User: The target is an aminopeptidase from Photobacterium, and the binder is a 94-residue minibinder. What is the site like?

Target sequence: MDYDFSQTEINIEQGTLVVTPPLFEFDNFTVVAKVLLQRLDATLIDQEPSADLQQWLIDFEGCQLLLKAEYYTASMWLELLTLNDIESLIFIQQLLSHY

Starting binder: MSGEERRELEELKRAAREIVEKGRRGTPKEELAREMSALIARLERALEESEGASEEYVREVGDVFIPAKYAHLVVRKAPANLQKRLDQLEAVAQ

Backbone model:
């Protein structure tokens, strides 16, 4: 699958990066999320799916963060566990914009 | 790509190759991180000041920036991954 993650929106104050690809649907989250993790060379640590919210704990080069998706907004985003890791989130945005 | 752009890119790639060599020789991680920071600052400046630059130059600078930034990130947070990221940096810096 070839998904376009290059159009992102970062919120530095909240430590979030919206990564929703075009035509994203919540029911496709598992497929889309796996492609994103491959693109980032990140690993899945744990997952907690529910009917209207997906939450994956992932490791990006030693930085743990959450990959989330929400049914009603059809949105998908990364969320830092601590703002101390904001440089990693900014780099993820740069990485996705480059490729 | 202009001759000036080619010279600047080669200088950036040479700096990257020097960092790879130091990383393989076991240079202390604090020194390696400082050199990576210096290279990254040069790459960021090149990308920020790229108005009017050739598309090829901007692409090539970015191709060096990504593995350089990965290497810098992992040297402190995930040192087990350092050699992998140095190999990726070397590949783009040839």
């Amino acid at each position: 699958m070839d998904y376009d993650f290059s159009q992102t929106e970062i919120n530095i104050e909240q430590g979030t990066l919206v990564v929703t690809p075009p035509l994203f649907e919540f029911d496709n989250f598992t497929v889309v999320a796996k492609v994103l993790l491959q693109r980032l060379d990140a690993t899945l640590i744990d997952q907690e799916p529910s009917a209207d919210l997906q939450q994956w704990l992932i490791d990006f080069e030693g930085c743990q963060l959450l990959l989330k998706a929400e049914y009603y907004t059809a949105s998908m985003w990364l969320e830092l566990l601590t703002l101390n890791d904001i440089e990693s989130l900014i780099f993820i945005q740069q990485l996705l914009s480059h490729y | 790509m202009s001759g000036e752009e080619r010279r600047e890119l080669e200088e950036l790639k040479r700096a990257a190759r020097e960092i790879v060599e130091k990383g393989r020789r076991g240079t202390p991680k604090e020194e390696l991180a400082r050199e990576m920071s210096a290279l990254i600052a040069r790459l960021e400046r090149a990308l920020e000041e790229s108005e009017g630059a050739s598309e090829e130059y901007v692409r090539e600078v970015g191709d060096v920036f990504i593995p350089a930034k990965y290497a810098h990130l992992v040297v402190r947070k995930a040192p087990a991954n350092l050699q992998k990221r140095l190999d990726q940096l070397e590949a783009v810096a040839q």

Model: The target offers a hydrophobic patch around F60, F91 and L95, with Q94, H98 and Y99 alongside and acidic D41, E61 and D85 in loops. The binder's third helix lies across the patch, and its fourth meets target D41 and E61. All structures here are modeled, so every effect on binding is a prediction rather than a measurement. Each trial mutates the reference, the best binder so far.

User: What do D63N, Y70F and R85Q do to the starting binder?

Model: Binder D63 hydrogen-bonds to target H98, Y70 lies on the patch and bonds to the target's L40 backbone, and R85 forms salt bridges with target D41 and E61. Computed binding goes down sharply, and no reliable pose emerges. Weakened polar pairing may be responsible, but the three effects cannot be separated.

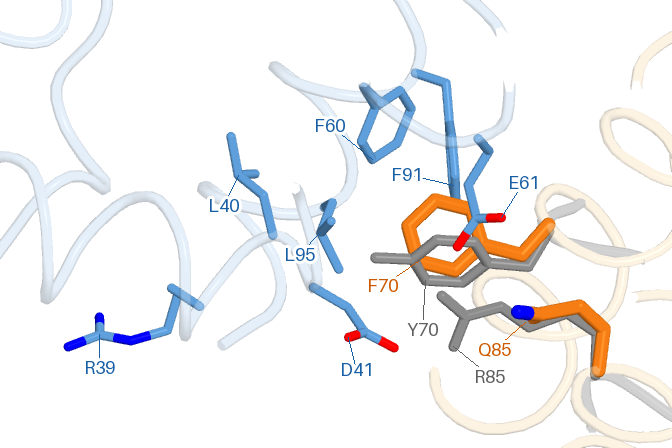
Y70F and R85Q overlaid on the reference pose, with old side chains gray, new ones orange and target residues, including L40, D41 and E61, blue. These views use one predicted model apiece and draw its polar contacts as dashes; some don't hold up in repeat predictions, and the text doesn't count them.

User: What about K69W?

Model: Binder K69, in helix 3, rests against target F91. The variant scores far below the reference and cannot be placed with confidence. Tryptophan is probably too bulky so close to that ring.

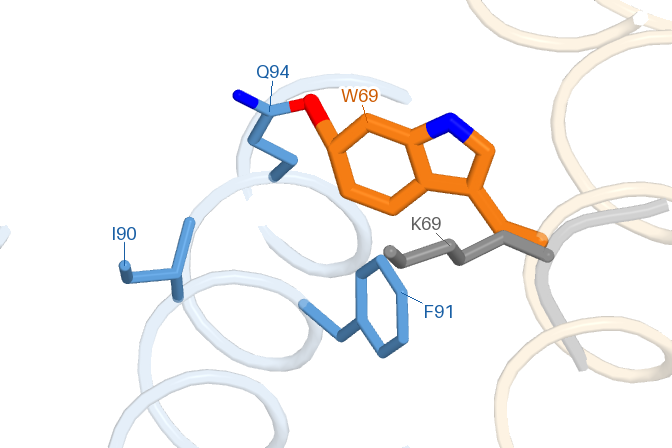
K69W beside target I90, F91 and Q94.

User: And F65K?

Model: Binder F65, one helical turn earlier, leans on target Q94. Predicted affinity falls steeply. The pose is uncertain, but this spot may prefer a nonpolar side chain to a charge.

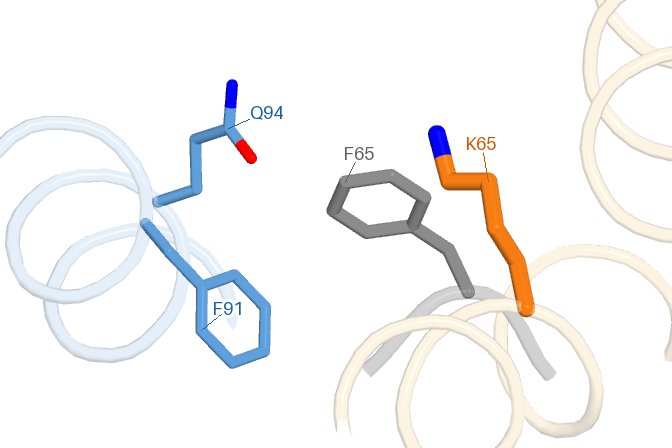
F65K with target F91 and Q94.

User: How do E44Q, G62S and R85E fare?

Model: Binder E44, in helix 2, has no steady partner, G62 grazes target H98, and R85 pairs with target D41 and E61. The trio underperforms badly in silico, leaving no dependable pose. Glutamate at 85 plausibly repels those acids, though the trial does not isolate it.

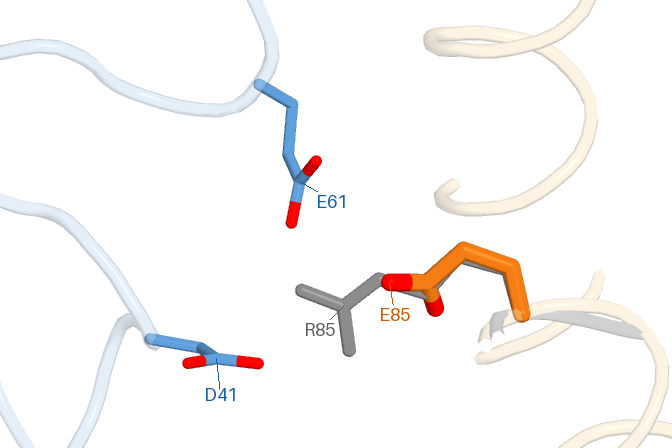
R85E overlaid on the reference pose, near target D41 and E61.

User: What happens with I66Y?

Model: Binder I66 nestles among target F91, L95, H98 and Y99. Computed binding goes down a long way. The new contacts are unclear, but a tyrosine ring likely overfills a space that suits isoleucine.

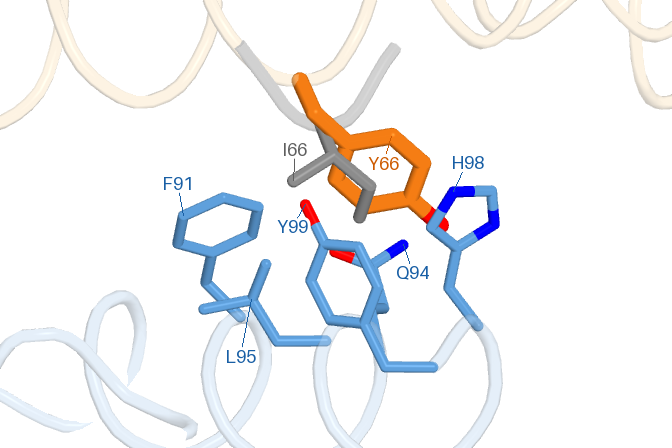
I66Y among target F91, L95, H98 and Y99.

User: And D63F, I66S and K77V together?

Model: Binder D63 bonds to target H98, I66 sits in the patch, and K77 forms a salt bridge with target D85. This variant scores far below the reference, with no trustworthy placement. Removing two charged groups and making a hydrophobic contact polar could all contribute.

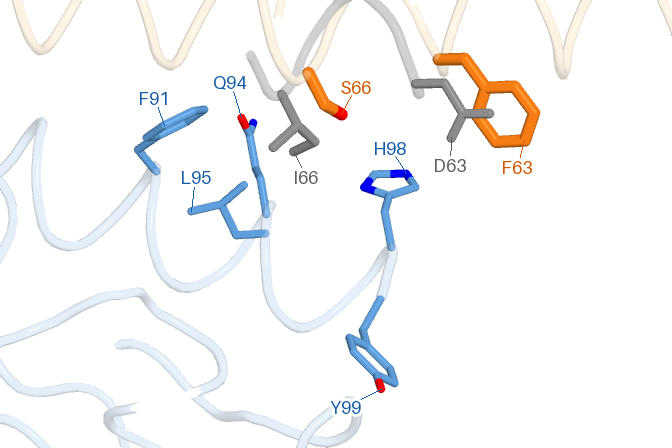
I66S and D63F near target F91, L95 and H98.

User: What does K69G do?

Model: It removes the lysine side chain lying against target F91. Predicted affinity rises greatly, and this becomes the reference. Glycine only brushes F91, while binder F65 now reaches that ring and binder L73 meets target S88. Clearing the space probably lets helix 3 settle more snugly.

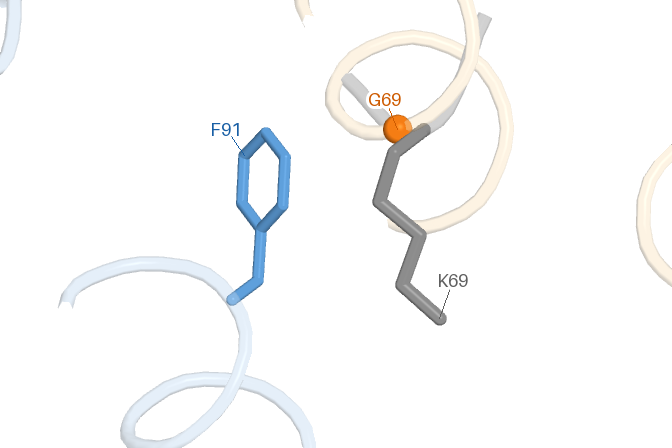
K69G next to target F91.

User: With K69G carried forward, what about A46V, E60R and Y70H?

Model: Binder A46 and E60 make no lasting contact, while Y70 touches target F60, E61, F91 and L95 and bonds to the L40 backbone. Computed binding is essentially unchanged, so the reference stays. Histidine keeps the packing and bonds to target E61 instead. Binder N81 loses its own bond to E61, and binder L73 gains target E87. Another ring with a polar group seems able to stand in for tyrosine.

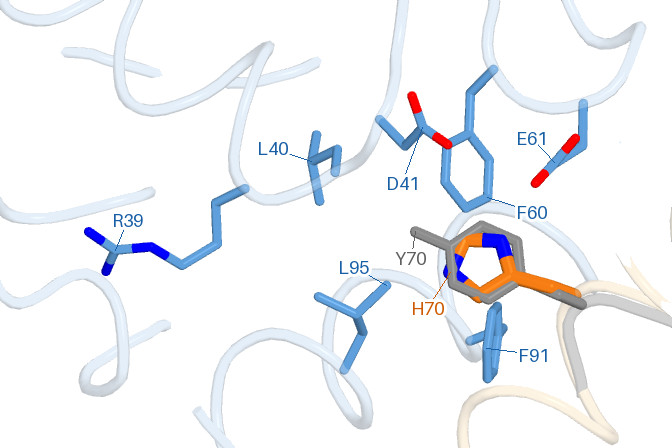
Y70H with target L40, F60, E61, F91 and L95.

User: How does I66K compare?

Model: The binder's isoleucine contacts target F91, L95, H98 and Y99. Lysine underperforms heavily in silico. It retains only L95, and the binder also loses D63's bond to target H98 and A78's contact with target E61. Burying a charge here is probably costly.

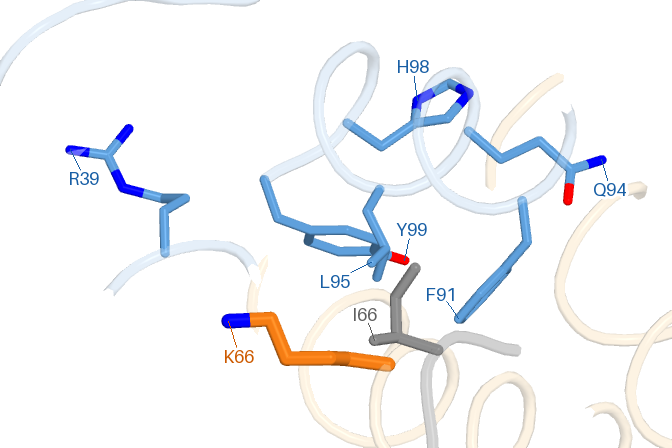
I66K amid target F91, L95, H98 and Y99.

User: What about G62Q, I66H and K84Y?

Model: Binder G62 skims target H98, I66 occupies the patch, and K84 in helix 4 pairs with target D41. Predicted affinity falls sharply. Binder Q62 and H66 both bond to the H98 backbone, but D63's bond disappears, H66 misses target F91, and Y84 hardly reaches D41. The new hydrogen bonds apparently cannot repay the lost packing and salt bridge.

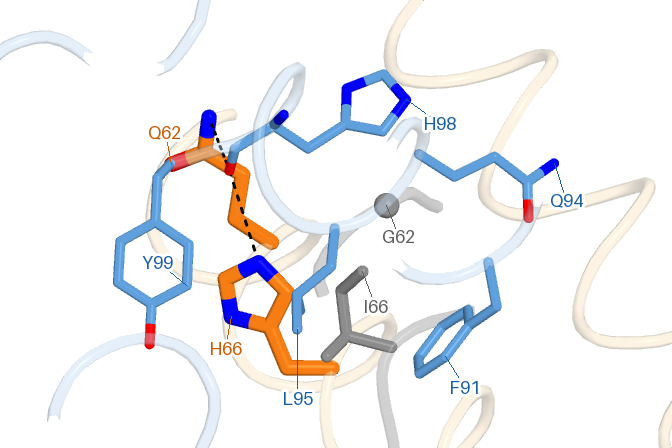
I66H and G62Q near target L95, H98 and Y99.

User: And I66P?

Model: This replaces the same isoleucine, seated against target F91 and L95. The result scores far below the reference. The pose shifts, proline makes no steady contact, and binder D63 and A78 lose their links to target H98 and E61. Proline likely distorts helix 3 as well as giving up the packing.

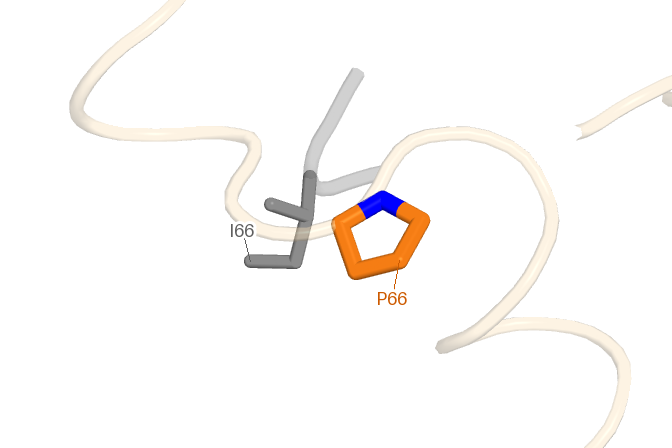
I66P, with the old binder overlaid on the new pose.

User: What do A33V, R59M and F65L do?

Model: Binder A33 has no steady target contact, R59 grazes target H98, and F65 touches target F91 and Q94. The combination outperforms the reference in silico and replaces it. Binder V33 and M59 engage as little as before, and L65 keeps only Q94. Meanwhile binder D63 adds a backbone hydrogen bond to H98, and I66 reaches Q94. The smaller, still nonpolar leucine may allow a closer fit, but no single mutation can take the credit.

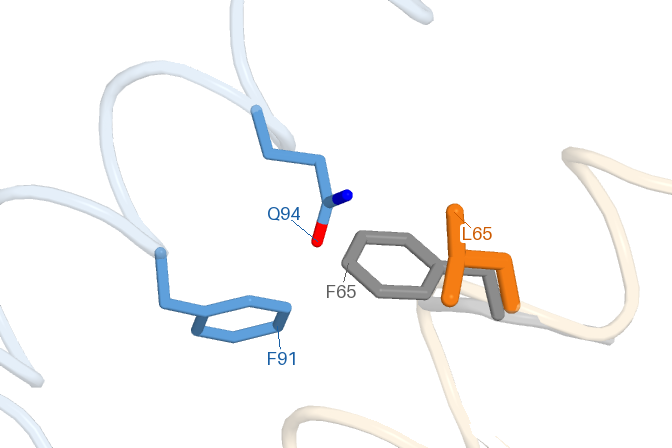
F65L beside target F91 and Q94.

User: On that reference, how do D63E, I66A and A78R fare?

Model: Binder D63 holds target H98, I66 spans the patch, and A78, in a loop, rests on target E61. Computed binding goes down steeply. Binder E63 loses its hold and A66 scarcely meets the patch, although R78 gains a salt bridge to target D59. The losses on helix 3 probably outweigh that gain.

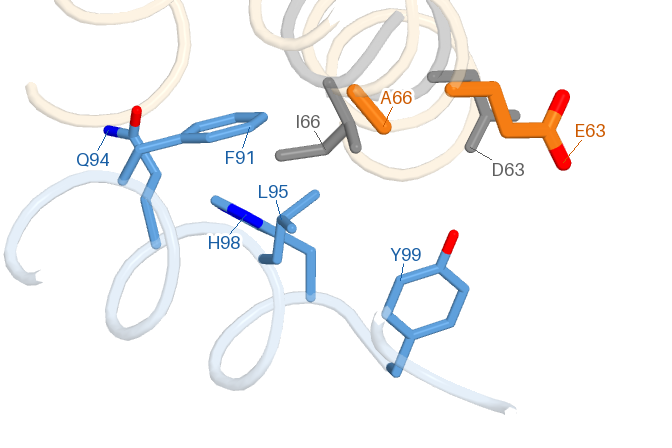
I66A and D63E with target F91, L95, H98 and Y99.

User: What about E44R, I66V and Y70Q?

Model: Binder E44 now hydrogen-bonds to target Q94, while I66 and Y70 share target F91 and L95. There is a large fall in predicted affinity. Binder R44 keeps the bond, but V66 loses target F91 and Q94. Binder Q70 bonds to target E61 while giving up L40, F60 and L95. Thinner coverage of the patch is the likely cause.

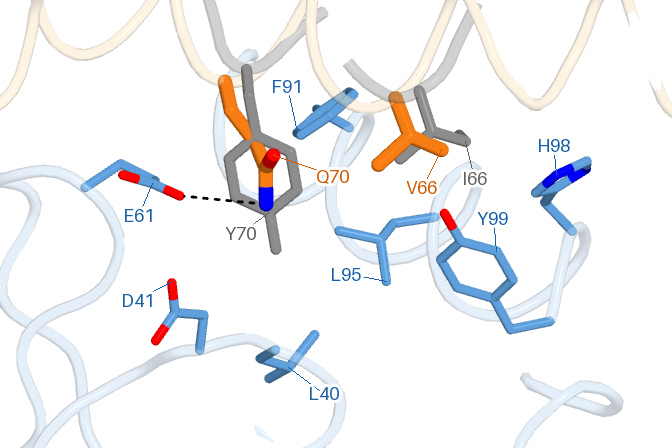
Y70Q and I66V near target L40, E61, F91 and L95.

User: And G62R, D63E and G69I?

Model: Binder G62 and G69 lightly touch target H98 and F91, respectively, and D63 bonds to H98. The variant scores far below the reference. Binder R62 engages H98 and I69 meets target F91, Q94 and L95, but binder E63 disengages and I66 loses F91 and Q94. Bulk at 69 may displace its neighbor's packing, though the other mutations cloud that reading.

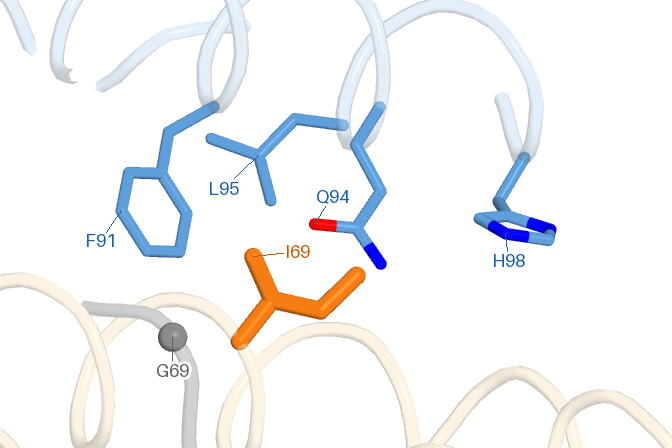
G69I with target F91, Q94, L95 and H98.

User: What does G62Y do alone?

Model: The binder's glycine just reaches target H98. Computed binding goes down. Tyrosine lies against H98, while binder D63 loses its backbone bond to that residue and I66 loses contact with it. The ring appears to compete with more useful interactions.

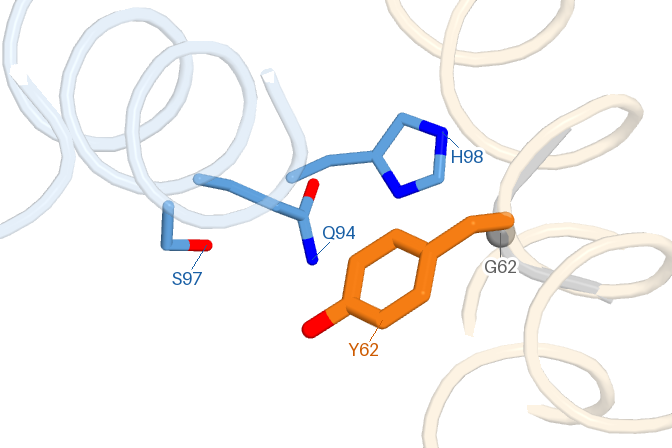
G62Y beside target Q94, S97 and H98.

User: How about E44S, L73K and R85M?

Model: Binder E44 bonds to target Q94, L73 covers target E87, S88 and F91, and R85 bridges target D41 and E61. This set underperforms severely in silico and yields no convincing pose. A charge beside F91 and the loss of arginine's salt bridges are both plausible causes.

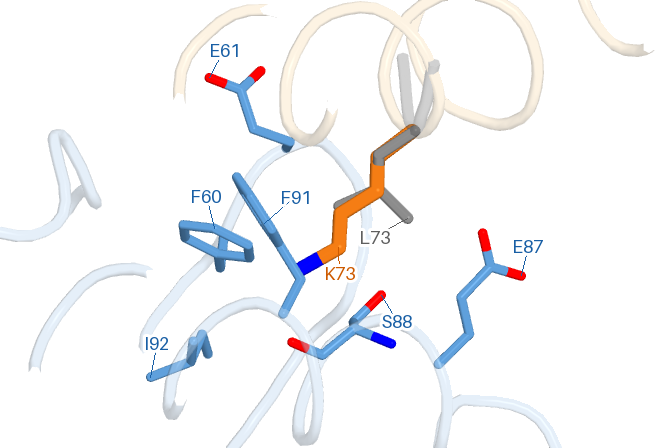
L73K overlaid on the reference pose, near target E87, S88 and F91.

User: Which design ranks highest overall?

Model: The one carrying A33V, R59M, F65L and K69G, whose predicted affinity is far above the starting binder's.

Its sequence: MSGEERRELEELKRAAREIVEKGRRGTPKEELVREMSALIARLERALEESEGASEEYVMEVGDVLIPAGYAHLVVRKAPANLQKRLDQLEAVAQ

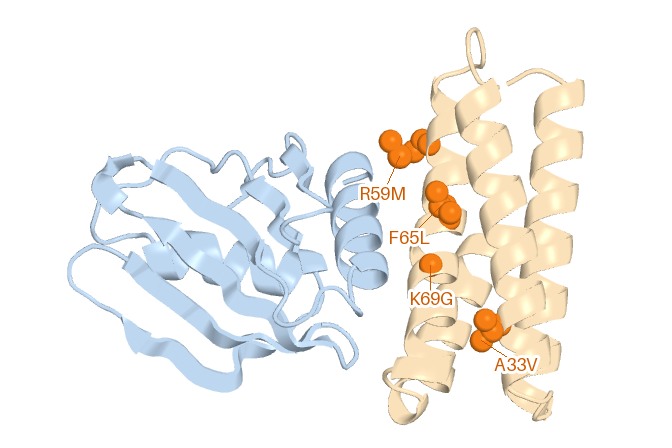
The whole complex, with the target pale blue, the binder pale orange and side chains that differ from the start as orange spheres.

User: So what does this target want from a binder?

Model: The predictions favor a helix fitted closely over target F91 and L95. On the binder, that means isoleucine at 66, room left by glycine at 69 and 62, nonpolar side chains such as leucine at 65 and probably 73, and a hydrogen-bonding ring, tyrosine or histidine, at 70.

Around that core, the favored design pairs binder D63 with target H98, K77 with target D85, K84 with target D41, and R85 with target D41 and E61. The case for each pairing is less certain, since those positions change only alongside others.

The predictions argue against bulk at binder 62 or 69, lysine at 65, and a large ring, a charge or proline at 66. Shrinking 66 or facing the target's acidic loops with another acid also looks unfavorable, and new contacts tend not to pay when they disturb binder D63 and I66.